The surface of heat shock protein HspQ that this nanobody covers is built from strands bearing hydrophobic and acidic side chains, bordered by loops and short stretches of helix.

The target sequence is: MVSTMKTAKFAIGQVVRHRLFPFRGIIFDVDPQFANTDEWYEAIPADVRPRKDQPFYHLLAENAETEYIAYVSEQNLLEDQSGEPVRHPQIKEMFDKKPDGRYAPKRQSRH

The starting nanobody is: QVQLQESGGGLVQAGGSLRLSCTTSGFTSNFRFLSWFRQAPGEEREFVGAIYRTVGLTYYADSVKGRFTISRDNAKNTFYLQMNSLKTEDTAVYYCAAANAGSGSLYPAEFYQYWGQGTQVTVSS

Co-folded model of the target and the binder:
Amino acid sequence: MVSTMKTAKFAIGQVVRHRLFPFRGIIFDVDPQFANTDEWYEAIPADVRPRKDQPFYHLLAENAETEYIAYVSEQNLLEDQSGEPVRHPQIKEMFDKKPDGRYAPKRQSRH
Amino acid sequence: QVQLQESGGGLVQAGGSLRLSCTTSGFTSNFRFLSWFRQAPGEEREFVGAIYRTVGLTYYADSVKGRFTISRDNAKNTFYLQMNSLKTEDTAVYYCAAANAGSGSLYPAEFYQYWGQGTQVTVSS
Repeated sequence: MVSTMKTAKFAIGQVVRHRLFPFRGIIFDVDPQFANTDEWYEAIPADVRPRKDQPFYHLLAENAETEYIAYVSEQNLLEDQSGEPVRHPQIKEMFDKKPDGRYAPKRQSRH
Repeated sequence: QVQLQESGGGLVQAGGSLRLSCTTSGFTSNFRFLSWFRQAPGEEREFVGAIYRTVGLTYYADSVKGRFTISRDNAKNTFYLQMNSLKTEDTAVYYCAAANAGSGSLYPAEFYQYWGQGTQVTVSS
């Protein structure tokens, strides 16, 4: 059986930002294609609804006001080159910040 | 096909402990979030805590932080809620819930797509 995998543009621990909306985050997991329900997908406004057949990323995300979880298609993400730390309160529990500004998953947080 | 089943509820004295279980079946490897909620009579469902499946990261409501712990047994496809130092205010029906993915806060019940039937926890004084 051959497993079909699309090459993901971004990696776990990478800081990314949304191309349209003013939020950014750290990737903590990746789906090779859309993996949520049809109801969730159809609730996305049609003018910004992405294709399902691309990587989707799970983010520890923030905007100017608050922190949250985001699920975002690859086509809607850009690398965040600001160098600014992400303030999501769960980052310290999940990642170690490296000197190059990237985040590495903690080994002991794995199951 | 996706099913969540809670168990382990019962009657316990204040100050006591109880462990709830949530057995999952019919899931593929794609759900990322499991949460516990509770509902007292006449009230809305209240977030208790969540676990991010792949990394084991947990998050708790302030009212239970330090007393409740969520854990997972991968071999049994089961998640646990260990409840210590129980108070009469913890009396409720406890539900486990799961989501494949989502955007927004983990606190609202609307984030979660799959729900168990609930198990009663009663804490007597």

All structures and binding effects described here are computed predictions, not measurements. Residues are numbered sequentially along each chain, not by an antibody scheme.

At the start, the binder's CDR1 meets target Phe28, Asp29, Asp31 and Ile69, CDR2 reaches Gln90 and Met94, and CDR3 runs past Asn36 and along the strand from Ile69 to Tyr71. Each mutant is made from, and compared with, the best design so far, called the template.

Phe33Trp, in CDR1, gives much higher predicted affinity. Both rings rest against target Phe28 and Ile69, but their neighbors rearrange: binder Tyr52 leaves target Leu60 and gains hydrogen bonds to Asp29 and His58, while binder Arg32 loses its salt bridge to Asp29. The larger indole may therefore act by reseating the surrounding residues. This mutant becomes the template.

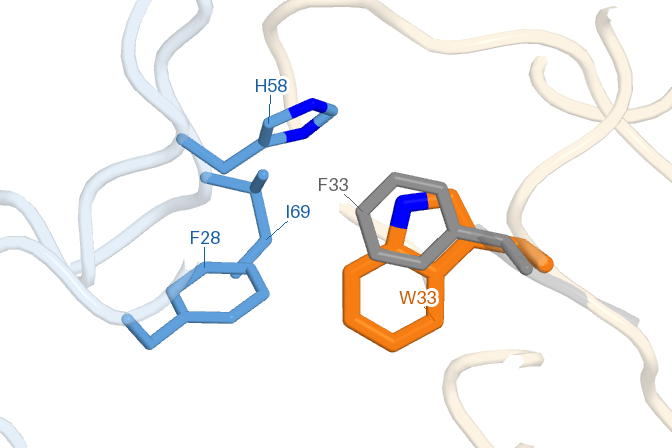
Phe33Trp with target Phe28, His58 and Ile69, showing the old side chain in gray, the new in orange and target residues in blue. Dashes in these pictures mark polar contacts in a single prediction; only those that persist from model to model count as bonds in the text.

Tyr107Asp, in CDR3, is predicted to be tolerated, with essentially no change in rank. Neither residue makes a lasting contact with HspQ, which probably explains why replacing a ring with a charge matters so little. The template keeps tyrosine.

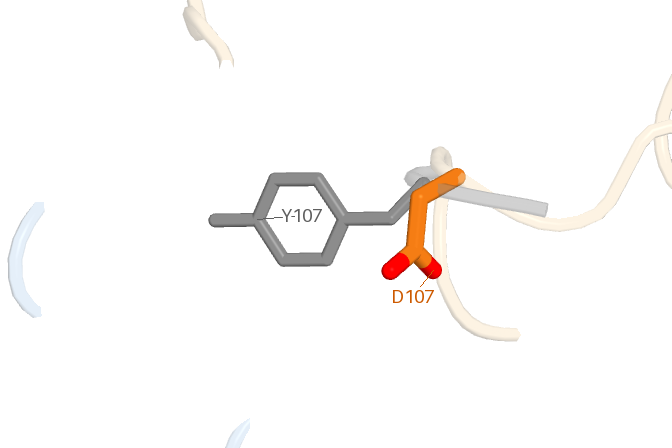
Tyr107Asp, with no target residue near enough to show.

Gly104Pro ranks far worse. This CDR3 glycine makes a main-chain hydrogen bond with target Ile69, and the mutant cannot be placed reliably on HspQ. Proline lacks an amide hydrogen and restricts the backbone, either of which could upset pairing with a strand.

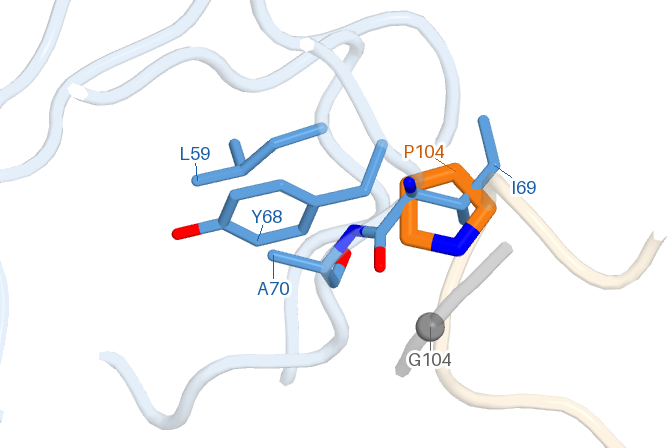
Gly104Pro, overlaid on the template's pose, with target Tyr68, Ile69 and Ala70.

With Gly104Ile, predicted affinity is also much lower. Isoleucine only grazes target Tyr68 and Ile69, the main-chain bond disappears, and binder Ala101 and Ser103 lose their contacts with target Tyr71. A branched side chain seems to disturb this whole stretch of the loop.

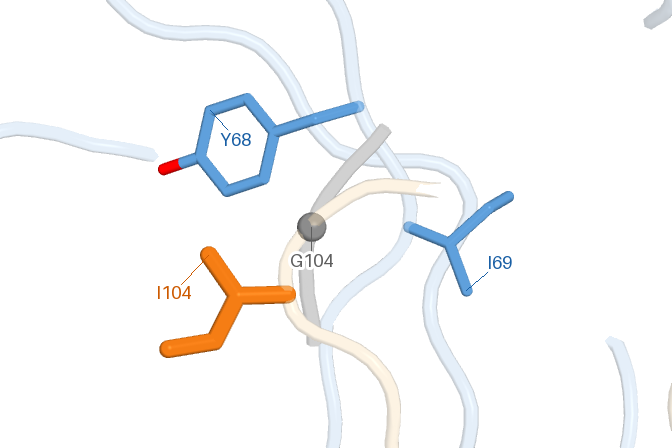
Gly104Ile beside target Tyr68 and Ile69.

The combination of Asn30Gly, Gly102Leu and Ser103Leu has a strongly negative predicted effect. In the template, Asn30 lies against target Ala35, Gly102 sits lightly near Trp40 and Ala70, and Ser103 hydrogen-bonds to the backbone of Tyr71. Two leucines might crowd this close approach, but the mutant has no dependable pose and no single change can be blamed.

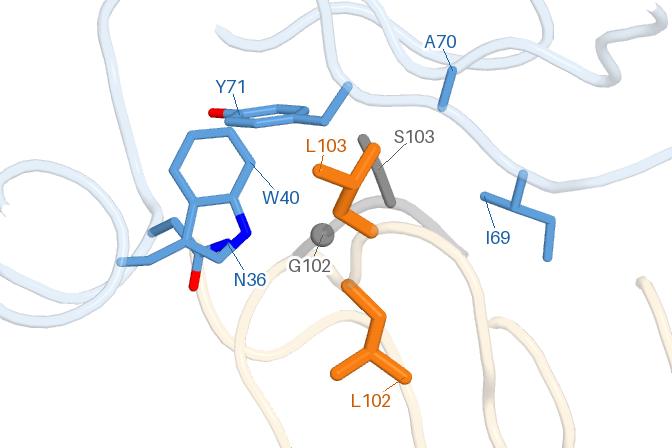
Gly102Leu and Ser103Leu with target Asn36, Trp40, Ala70 and Tyr71.

A mutant carrying Arg32Lys, Asn100Pro and Ser103Glu ranks far worse. Lysine keeps the salt bridge to target Asp31 and adds one to Asp29. In CDR3, however, proline gives up a hydrogen bond to target Asn36, and glutamate trades the bond to Tyr71 for contact with Trp40 and Ala70. These lost bonds plausibly outweigh the added ion pair.

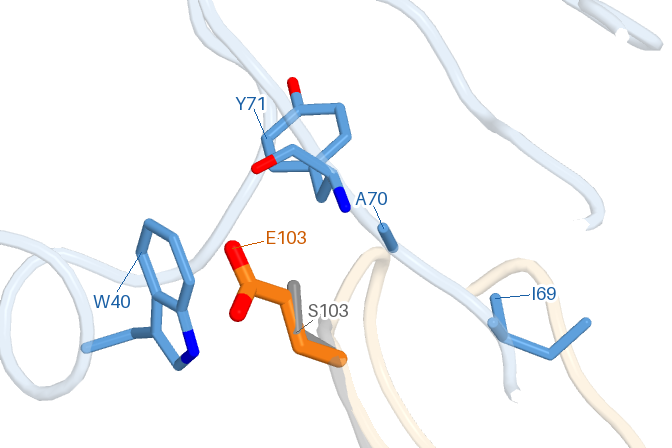
Ser103Glu with target Trp40, Ala70 and Tyr71.

On its own, Ser103Leu lowers predicted affinity. The hydrogen bond to the backbone of target Tyr71 is lost, and leucine merely brushes Ile69. Although binder Arg32 gains a bond to target His58, the result suggests that a small hydroxyl group serves position 103 better than hydrophobic bulk.

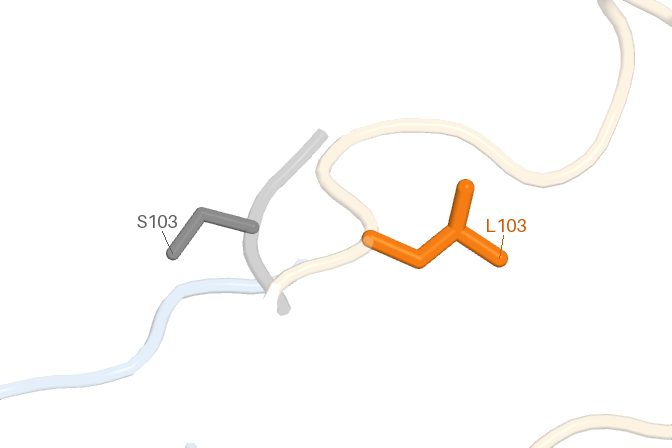
Ser103Leu, with the template overlaid on the mutant's pose and no target residue near enough to show.

Phe31Leu, in CDR1, is predicted to be advantageous. Neither side chain steadily touches HspQ, but the adjacent Arg32 regains its salt bridge to target Asp29 and adds a hydrogen bond to His58. The benefit is probably indirect, through the way the loop presents its arginine. Leu31 joins the template.

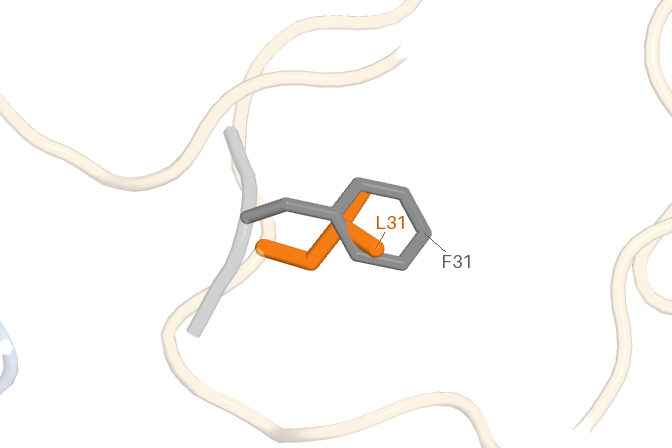
Phe31Leu, with no target residue close enough to draw.

Repeated on this template, Gly104Ile again ranks far worse. This time the main-chain bond with target Ile69 survives, and only the packing of binder Arg32 against target His58 is lost. The contacts do not explain so large a penalty; the position may need glycine's small size or backbone freedom.

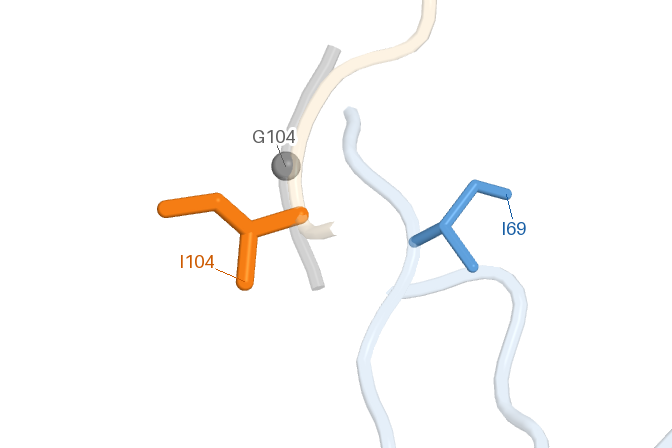
Gly104Ile beside target Ile69.

Together, Arg32Lys, Tyr52His and Asn100Pro are predicted to be severely damaging. Lysine retains both salt bridges but not the hydrogen bond to target His58. Histidine stays against target Phe28 and Asp29 without tyrosine's bonds to Asp29 and His58, perhaps because it is shorter. Proline leans on target Asn36, while binder Ser103 loses its bond to Tyr71. The cost may be shared among all three loops.

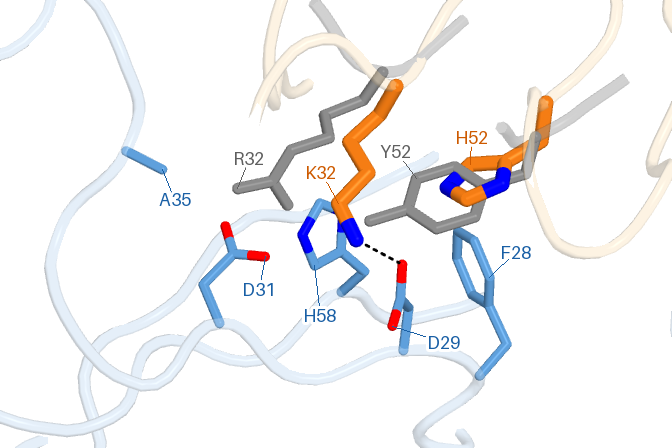
Arg32Lys and Tyr52His with target Phe28, Asp29, Asp31 and His58.

Predicted affinity falls sharply with Leu57Asp in CDR2. Leucine nestles among target Phe28, Leu60 and Met94; aspartate keeps only Met94 and forms a salt bridge with Arg110. That ion pair apparently cannot repay the lost packing and the cost of bringing a charge to a hydrophobic patch.

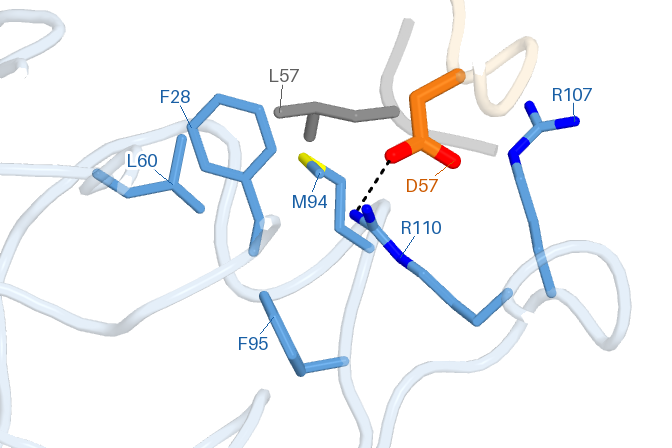
Leu57Asp with target Phe28, Leu60, Met94 and Arg110.

Trp33Val with Tyr52Leu and Gly56Leu ranks far worse. Valine loses target Phe28 and scarcely reaches Ile69. Leu52 still meets target Phe28 but cannot hydrogen-bond to Asp29 or His58, and Leu56 lacks glycine's backbone bond to target Gln108. Removing both aromatic rings is a likely cause, though the changes are not separated.

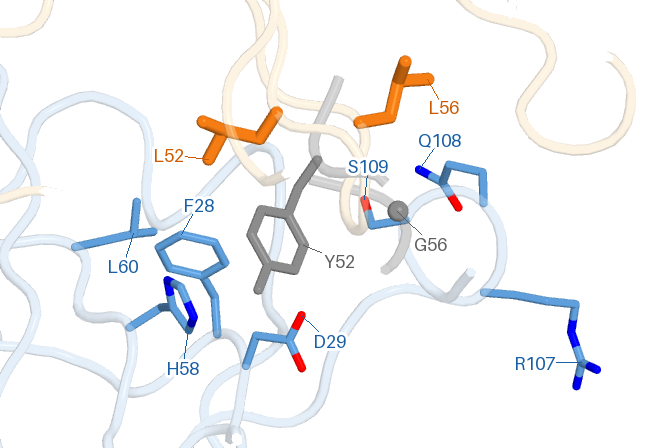
Tyr52Leu and Gly56Leu with target Phe28, Asp29, His58 and Gln108.

For Arg32Tyr, Gly56Ser and Gly104Thr, the predicted effect is strongly negative. No trustworthy pose emerges. Tyrosine cannot replace arginine's salt bridges to target Asp29 and Asp31, and both replaced glycines make backbone bonds, to target Gln108 and Ile69. Given the earlier mutants, losing Gly104 might be enough by itself.

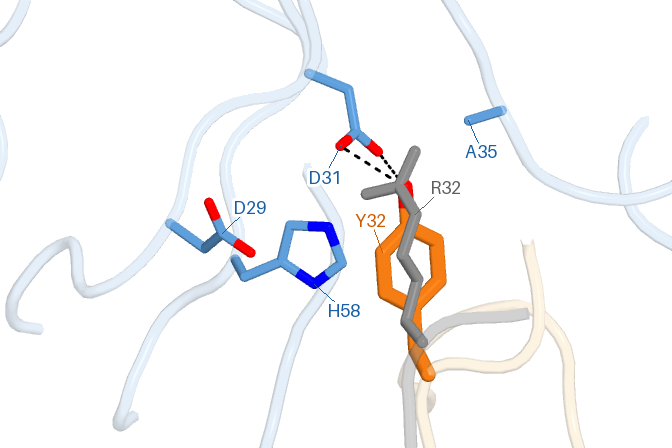
Arg32Tyr with target Asp29, Asp31 and His58.

Thr58Trp, in CDR2, leaves predicted affinity about the same. Threonine makes glancing contact with target Met94 and Gln108, whereas tryptophan lies against Arg107 and Gln108. Extra contact with these polar residues seems to bring no net benefit, and the change is not kept.

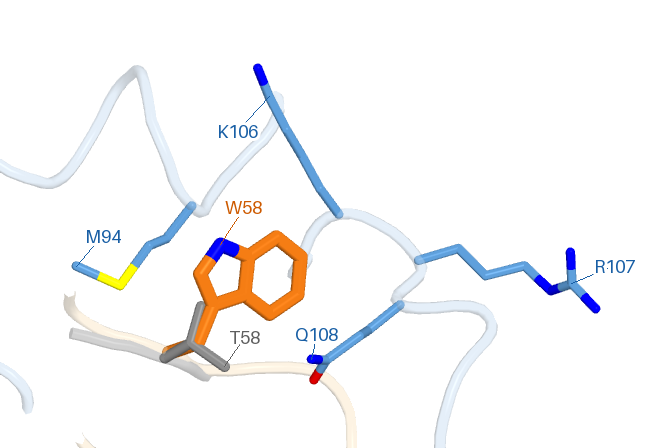
Thr58Trp with target Met94, Arg107 and Gln108.

Combining Ala101Gly, Gly104Ile and Tyr107Asp gives much lower predicted affinity. The template's Ala101 bonds through its backbone to target Asn36 and touches Tyr71, but the mutant's placement is too uncertain to compare. Since Tyr107Asp alone is neutral and Gly104Ile alone is very damaging, isoleucine is the likely cause; the part played by Ala101Gly is unknown.

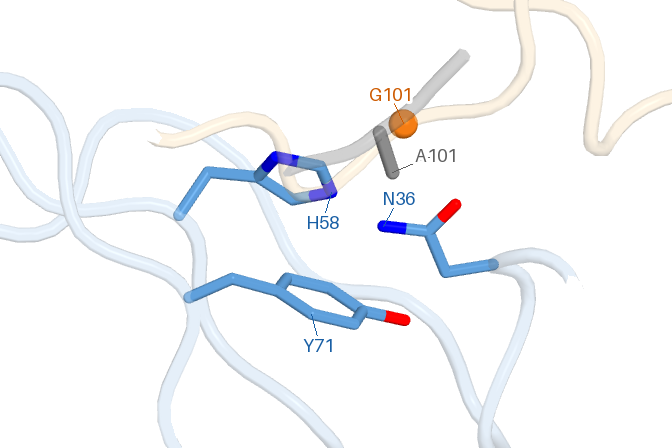
Ala101Gly with target Asn36, His58 and Tyr71.

The mutant with Gly56Gln, Leu57Asn and Leu106Val ranks better. Gln56 lies against target Ser109 and pairs with its backbone, replacing the bond to Gln108. Asn57 leaves target Phe28 and Leu60 but keeps Met94 and hydrogen-bonds to Gln90; a neutral amide may suit this site where aspartate's charge does not. Val106 largely withdraws from target Ile69. Elsewhere, binder Gln113 gains a bond to target Asn36, while Arg32 loses its salt bridge to Asp29 and its hydrogen bond to His58. No one change can be credited, and all three are kept.

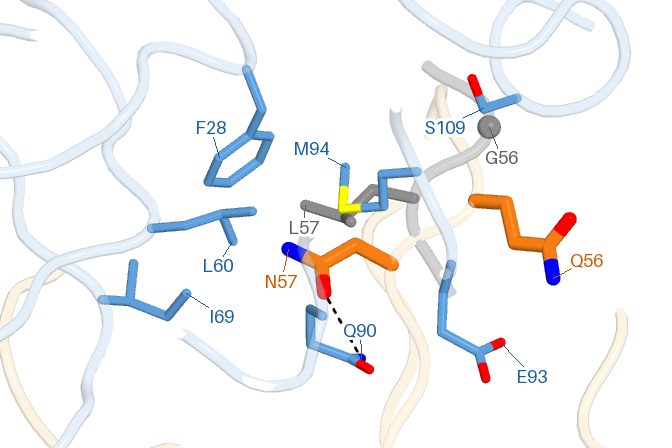
Gly56Gln and Leu57Asn with target Phe28, Leu60, Gln90, Met94 and Ser109.

This last mutant is the best design overall and ranks far better than the start. It carries Phe31Leu, Phe33Trp, Gly56Gln, Leu57Asn and Leu106Val, and its interface is predicted with confidence.

Its sequence is: QVQLQESGGGLVQAGGSLRLSCTTSGFTSNLRWLSWFRQAPGEEREFVGAIYRTVQNTYYADSVKGRFTISRDNAKNTFYLQMNSLKTEDTAVYYCAAANAGSGSVYPAEFYQYWGQGTQVTVSS

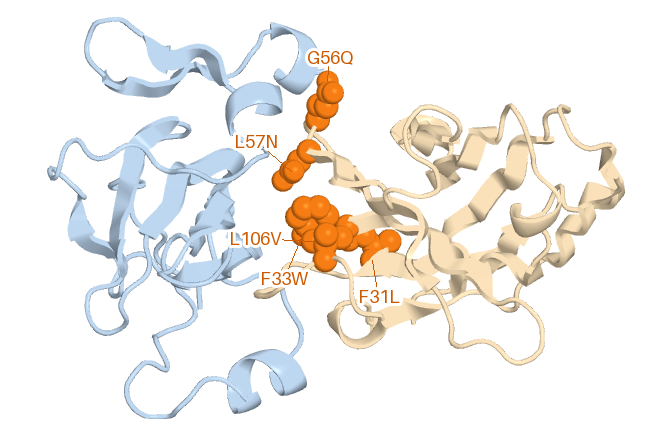
The final complex, with HspQ in pale blue, the nanobody in pale orange and side chains that differ from the start as orange spheres.

Against HspQ, the predictions favor a binder with an aromatic center: Trp33 over target Ile69, and Tyr52 against Phe28 with hydrogen bonds to Asp29 and His58. Beside these, they favor keeping the positive Arg32 facing target Asp31, with leucine as its neighbor at position 31. CDR3 does best with small residues along the target strand, above all Gly104 opposite Ile69 and Ser103 bonded to the backbone of Tyr71. In CDR2, neutral amides at 56 and 57 are favored, at least in company with Val106, while the changes tried at 58 and 107 make little difference. The predictions argue against replacing Gly104, adding bulk at 103, putting a negative charge at 57, or making combinations that strip away the aromatic center and its hydrogen bonds.